The target is a lipoprotein from Betaproteobacteria.

Target sequence: MRFFCLYILLCISCQSLAEDALPKDVSSYLELRESCDHWRGEYGYDEERQADINWSICQSCSGTDAKLKKLKHKYKNQEKILTKLNELESEIEPKDKSAARQFCKKTRKPEWYK

Starting minibinder sequence: QAFSSASAVARDYAEAGLQRIKRLLQRMERNPSSSDGRKRRRLRRYLLRRYRALSRGLEEQEEEEEQQ

Computed backbone of the complex, before any changes:
């Protein structure tokens, strides 16, 4: 009986991991999108701050519109997931995709980063 | 010039961020919460502060570009 109780506790732990229930590609996207939403709302009060914002935007926002569209299509039959994705604004990147890509290709990691 | 193009892209992302903050504030005004007024008021104040800071930053960037 005591050994079964130990196995049950391990199964409960596995069940807790399953309660996160979001596919890894969706949960990873939502974390990245939260970062994108944060950095595009930040004010560049000096050149160092603007460099932080620019690099962080490129790490978190670049390609976000296409990624969201692909995820909505992939999960179109999973209502709970689709509802969560539909809470996000669907088009937040610059309309000039080529200029945005070039901006991020030229954006470098700030020198003060580890 | 790459400098001008980079500034335009950064401004576009900031403007999208400004519009997001504006929409959040408008949504809060349409849906006044009866159950959490202090939390709602704190969030609204925070969003207004960010809106003003970002608007000032965008205006400052435009002034610098006009002087060039």

All structures and effects described here are computed rather than measured, with each effect drawn from a comparison of predicted interfaces.

## Round 1: V9I and L54R

V9I enlarges a residue in the binder's first helix that rests against target A99, A100 and F103. L54R replaces a second-helix leucine lying against target G41. The predicted effect is strongly negative, and the starting design remains the current lead. The variant has no reliable placement on the target. Isoleucine may crowd a snug site, or arginine may bury a charge against the target backbone, but the pairing leaves the cause open.

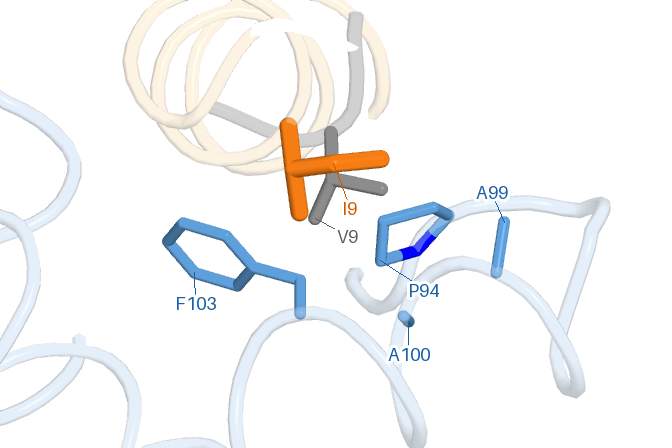
V9I beside target P94, A99, A100 and F103, with the old side chain in gray, the new one in orange and target residues in blue. Only one of the repeated predictions is pictured each time, with dashes for its possible hydrogen bonds; the discussion ignores those that don't recur across predictions.

## Round 2: R20Q

Binder R20, in the first helix, touches target D37, R40 and E89, forming a salt bridge with D37 while sitting close to the like charge of R40. With R20Q the modelled interface improves, and the variant becomes the current lead. Glutamine hydrogen bonds to D37 and still lies against D37 and R40, while binder R50 gains contact with target G41. Relief of the repulsion from R40 probably outweighs the lost salt bridge.

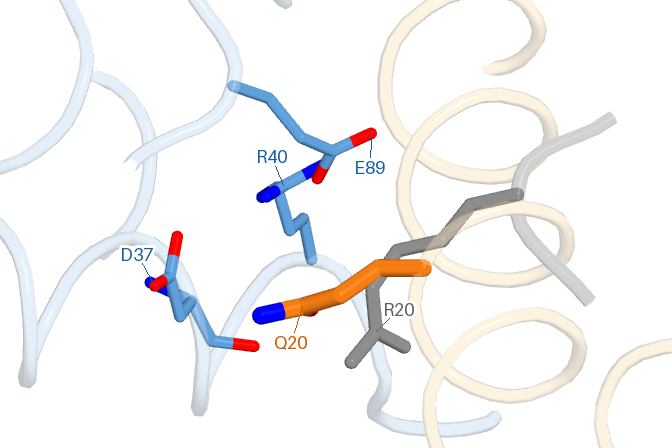
R20Q with target D37, R40 and E89.

## Round 3: R27E and A53R

R27E reverses a first-helix charge that has no steady target contact, and A53R lengthens a second-helix residue touching target Y43. The variant is expected to be a stronger binder, and both substitutions are carried forward. R53 stays against Y43, E27 remains out of contact, and binder Y13 now reaches target I92. Arginine may offer the tyrosine ring more surface than alanine does, although neither substitution is tested alone.

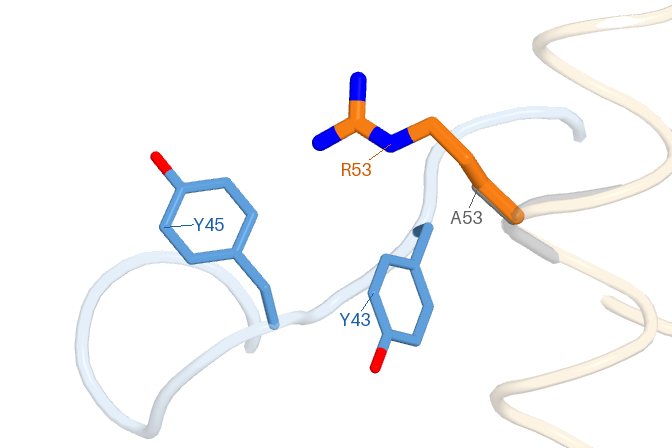
A53R with target Y43 and Y45.

## Round 4: Y13I

Binder Y13, in the first helix, lies against target I57, C61, I92, E93 and P94 and hydrogen bonds to E93. Y13I is predicted to destabilize the complex severely and is dropped. No dependable binding arrangement emerges. A short, branched side chain probably cannot span the surface that the flat ring covers.

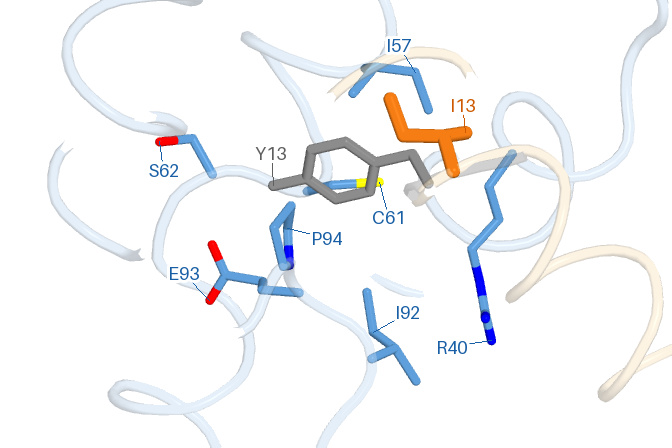
Y13I overlaid on the earlier pose, with target R40, I57, C61, I92, E93 and P94.

## Round 5: S5V and L54F

S5V alters a residue in the binder's N-terminal loop with no steady target contact, while L54F puts a ring in place of the leucine against target G41. The modelled interface deteriorates sharply, so the current lead stands. The binder's position on the target becomes uncertain. Both larger replacements for L54 now accompany this result, which suggests limited room beside G41, but each comes with another substitution that could be responsible.

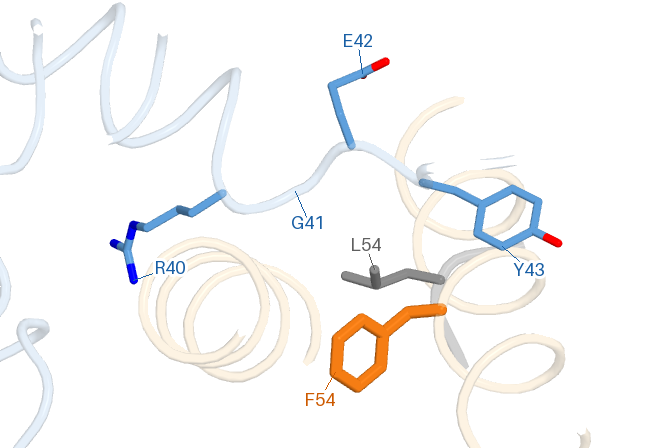
L54F overlaid on the earlier pose, with target R40, G41, E42 and Y43.

## Round 6: A16R and Q20F

A16R enlarges a first-helix alanine that makes a backbone hydrogen bond with target R40. Q20F replaces the glutamine that, in the current lead, touches and hydrogen bonds to both target D37 and R40. This variant is expected to be a much weaker binder and is not kept.

R16 touches target E93 but lacks the backbone bond, and F20 lies against D37 and R40 without hydrogen bonding. Binder Y13 also loses target I92, and binder R23 no longer rests on target E89. Added bulk and lost polar contacts around R40 are plausible causes, and either substitution could contribute.

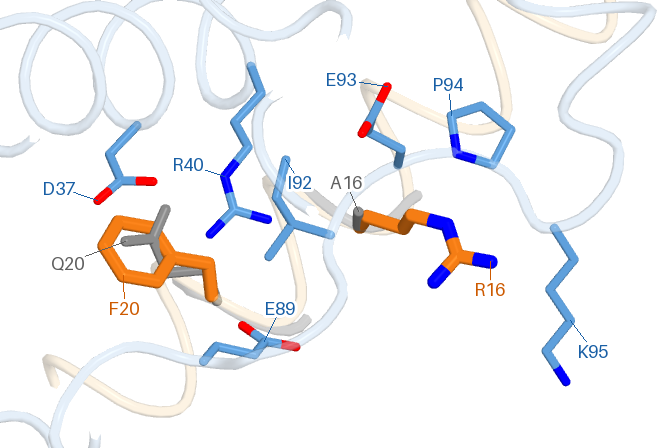
Q20F and A16R with target D37, R40, E89 and E93.

## Round 7: Y13M

Y13M places a flexible, nonpolar chain where the binder's tyrosine meets target I57, C61, I92, E93 and P94. The predicted effect is strongly negative, and tyrosine is retained. As with isoleucine, the complex has no well-defined arrangement. Hydrophobic character alone seems insufficient here, which points to the ring, its hydroxyl or both.

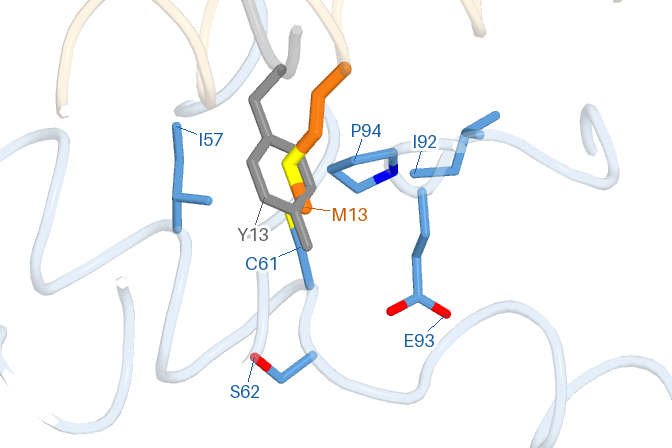
Y13M with target I57, C61, I92, E93 and P94.

## Round 8: Q1L

Q1L changes the binder's first residue, which has no lasting contact with the target. The modelled interface is essentially unchanged, and the substitution is not adopted. Leucine also stays clear of the target, so its nonpolar surface apparently has nothing to cover.

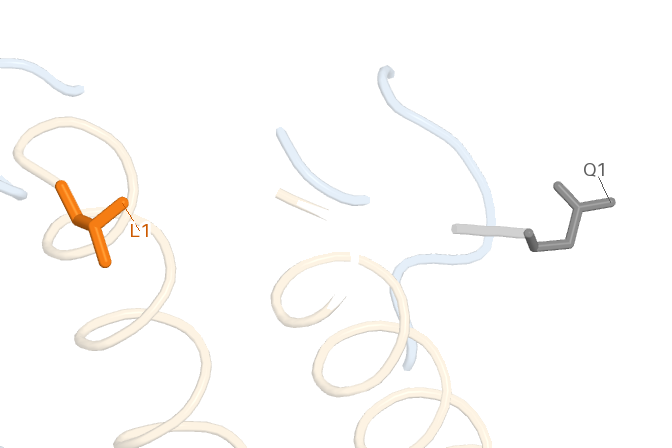
Q1L with the earlier binder overlaid on the new pose and no target residue close enough to draw.

## Round 9: Q20S

Q20S shortens the binder side chain that touches and hydrogen bonds to target D37 and R40. The predicted effect is neutral, and the current lead keeps glutamine. Serine hydrogen bonds to R40 and target E89 instead, while binder Y13 trades contact with target I92 for R40. The site seems to accept uncharged polar residues of different lengths.

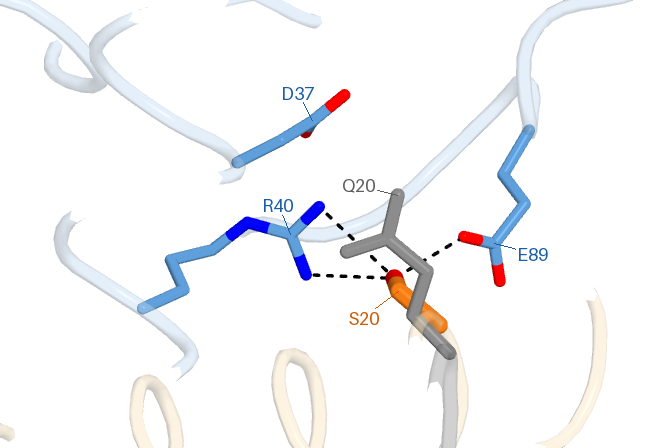
Q20S with target D37, R40 and E89.

## Round 10: S7D

S7D adds a negative charge at a binder loop position with no steady target contact. The variant is expected to bind about as well as the current lead and is set aside. D7 finds no partner either. Elsewhere, binder R53 leaves target Y43 and makes a backbone hydrogen bond with target Y45, and binder G57 makes backbone bonds with both tyrosines. These shifts bring no evident net benefit.

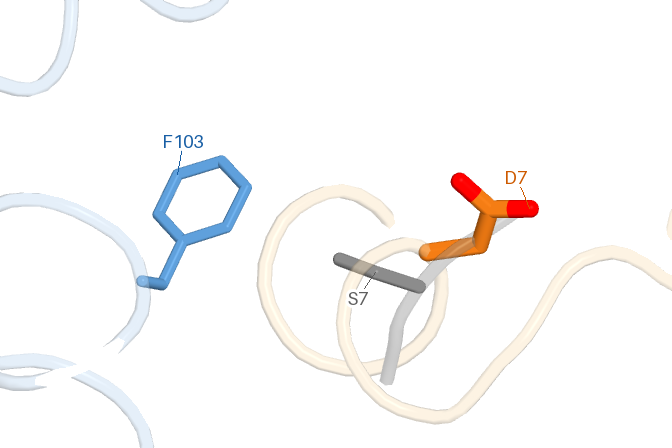
S7D with target F103.

## Round 11: D12H and Q20H

D12H replaces a first-helix aspartate resting on target P94, and Q20H replaces the glutamine bonded to target D37 and R40. Together they are predicted to stabilize the complex, and both enter the current lead.

H12 lies against target E93 and P94 and hydrogen bonds to the backbone of target I92 and E93. H20 touches D37 and R40 but lacks glutamine's hydrogen bonds. Binder R53 moves from target Y43 to Y45, and binder Y13 loses I92. The new backbone bonds and the removal of a negative charge near E93 could explain the gain, though H12 is not tested separately.

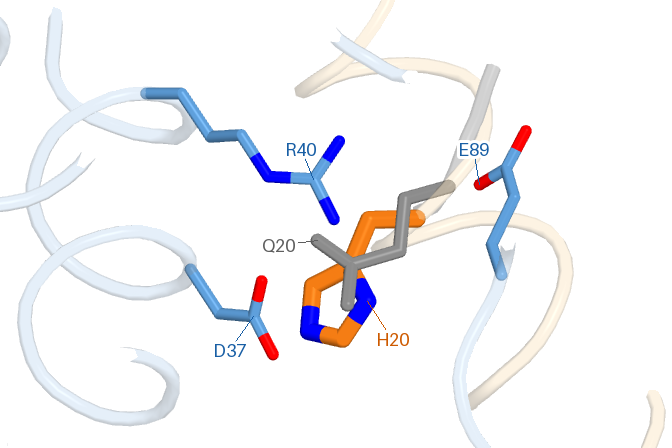
Q20H with target D37, R40 and E89.

## Round 12: H12M and R23E

H12M removes the binder histidine bonded to the backbone of target I92 and E93. R23E reverses the charge of a first-helix arginine that forms a salt bridge with target E89 and a hydrogen bond to the backbone of target E87. The modelled interface deteriorates greatly, and neither substitution is kept.

The binder shifts on the target. M12 lies against target P94, A99, A100 and F103, and E23 pairs with target K95. Binder V9 loses A99 and A100, and binder A10 loses F103, while binder A6, S7 and A8 pick up new contacts. Losing the histidine's bonds, facing E89 with a like charge, or both may push the helix out of place.

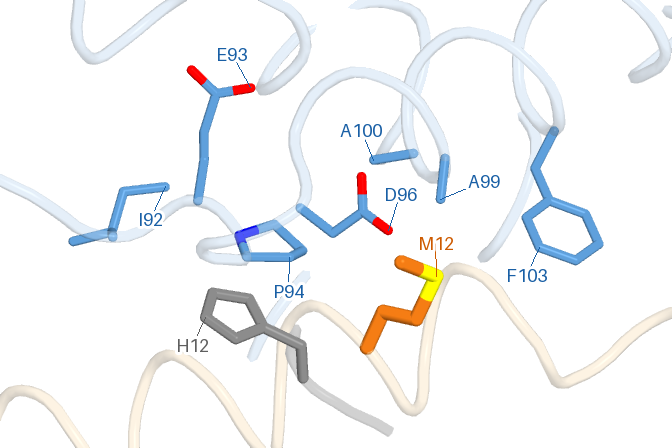
H12M with target I92, E93, P94, A99, A100 and F103.

## Round 13: A6L

A6L enlarges a residue in the binder's N-terminal loop that has no steady target contact in the current lead. The predicted effect is positive, and the variant takes over as the current lead. Leucine reaches target Y43 and Q50. In addition, binder H20 gains a hydrogen bond to target R40, binder R50 touches target H38, and binder Q61 touches Y43. The longer nonpolar side chain probably fills space that alanine leaves open and may help settle both helices.

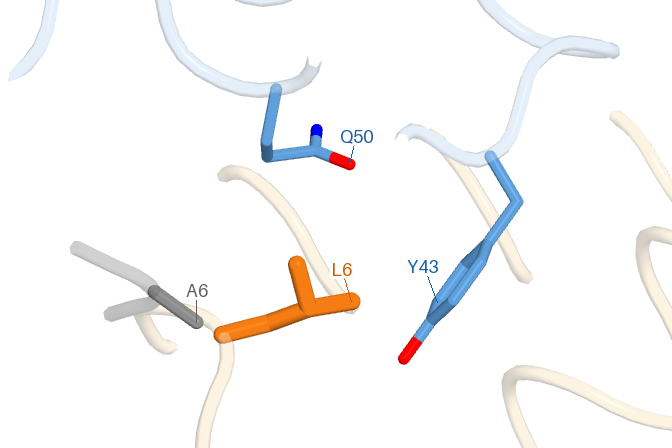
A6L with target Y43 and Q50.

## Round 14: N31H and S34A

N31H and S34A both fall in the loop between the binder's helices, where neither original residue has steady contact with the target. The pair is predicted to leave the stability of the complex about the same and is not carried forward. The new residues are likewise out of contact, consistent with a loop that lies away from the interface.

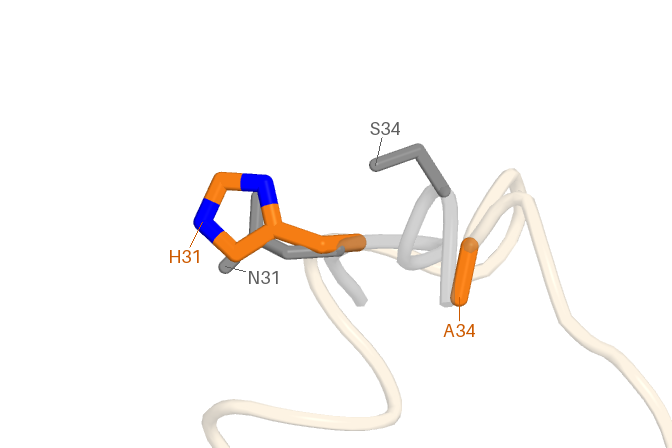
N31H and S34A, with no target residue close enough to draw.

## Round 15: E60N

E60N removes a charge from a second-helix binder residue that only grazes target Y45. The modelled interface shows no clear change, so glutamate stays. Asparagine makes the same marginal contact, suggesting that charge matters little at this edge.

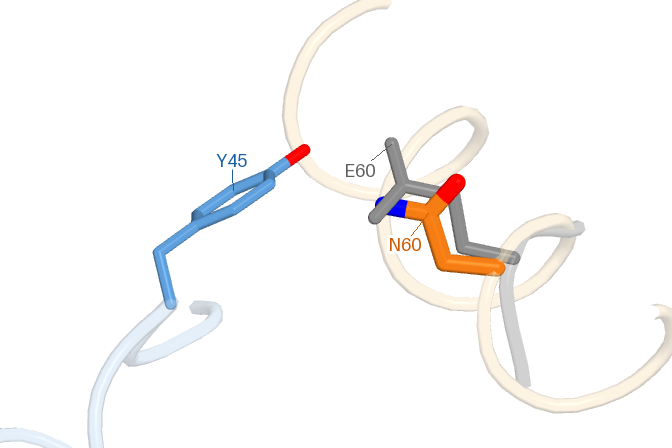
E60N with target Y45.

## Round 16: Y13F

Y13F removes the hydroxyl from the binder ring that now lies against target R40, I57, C61, E93 and P94. The variant is expected to be a comparable binder, and the current lead retains tyrosine. Phenylalanine keeps these contacts except for R40. Set beside the isoleucine and methionine results, this implies that the aromatic ring is the important feature and the hydroxyl is dispensable.

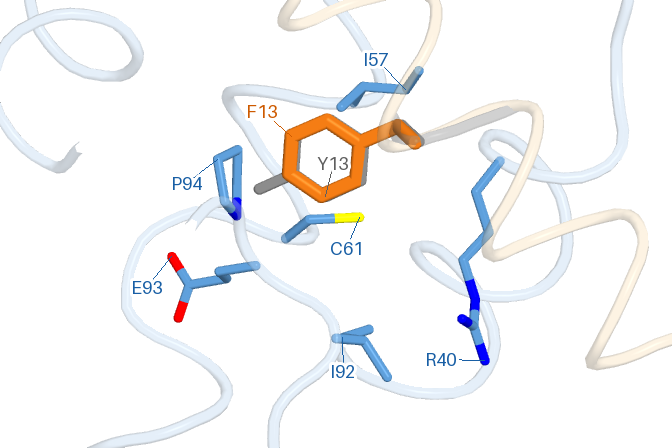
Y13F with target R40, I57, C61, E93 and P94.

## Round 17: R50K

Binder R50, in the second helix, forms a salt bridge with target E42, touches target H38 and G41, and hydrogen bonds to the backbone of both. R50K has no appreciable predicted effect and is not adopted. Lysine preserves the salt bridge, the contact with G41 and the H38 backbone bond, and it also bonds to the H38 side chain, though the G41 bond is lost. Either long, positive side chain appears to serve.

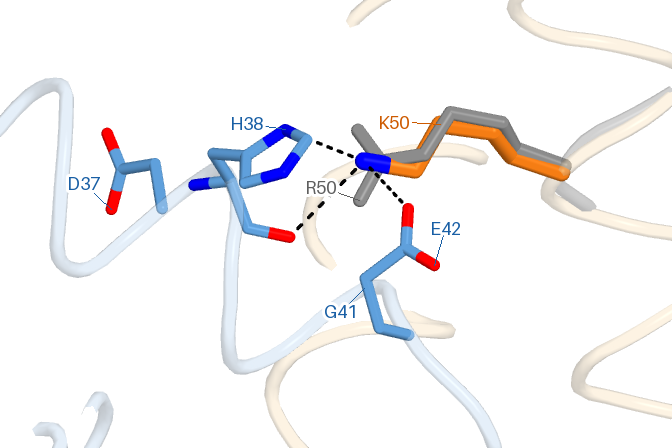
R50K with target H38, G41 and E42.

## Final design and target preferences

The best design is the lead from round 13, which carries A6L, D12H, R20H, R27E and A53R. It is expected to be a much stronger binder than the starting design, and its interface is predicted with confidence.

Final sequence: QAFSSLSAVARHYAEAGLQHIKRLLQEMERNPSSSDGRKRRRLRRYLLRRYRRLSRGLEEQEEEEEQQ

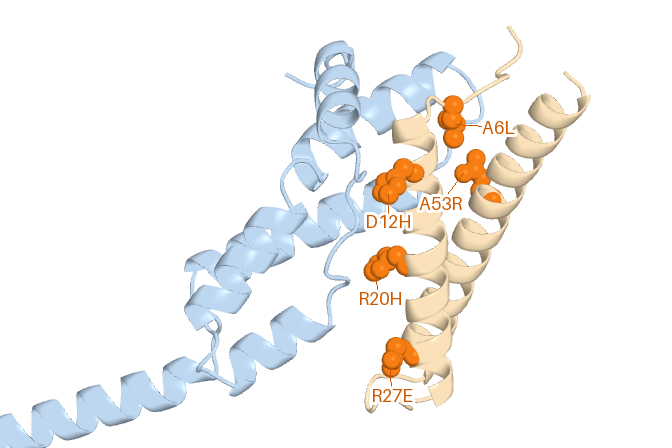
The final complex, with the target in pale blue, the binder in pale orange and side chains that differ from the start as orange spheres.

Along the binder's first helix, the predictions favor an aromatic ring at position 13, against target I57, C61, E93 and P94. Small nonpolar residues at 9 and 10 cover target F103, and A16 makes its backbone bond with target R40. Position 20 does better with glutamine than arginine, and serine or histidine also fits, consistent with a preference for uncharged polar groups beside R40. The best design also uses H12 to bond to the backbone of target I92 and E93, and R23 to pair with target E89.

On the second helix, the predictions favor keeping arginine or lysine at 50, opposite target E42, and leucine at 54, against target G41 and Y43. Binder R53, G57 and Q61 engage the target's Y43 and Y45 region. In the N-terminal loop, leucine is preferred to alanine at 6, beside the unchanged binder F3, which lies against target Y43, Y45, D46, E47 and Q50.

The clearest thing to avoid is a nonaromatic residue at binder position 13. The predictions also caution against added bulk at 9, 16 or 54, phenylalanine or methionine in place of the polar residues at 20 and 12 respectively, and a negative charge at 23, although this evidence comes only from paired substitutions. The changes tried at 1, 7, 31, 34 and 60 make little predicted difference.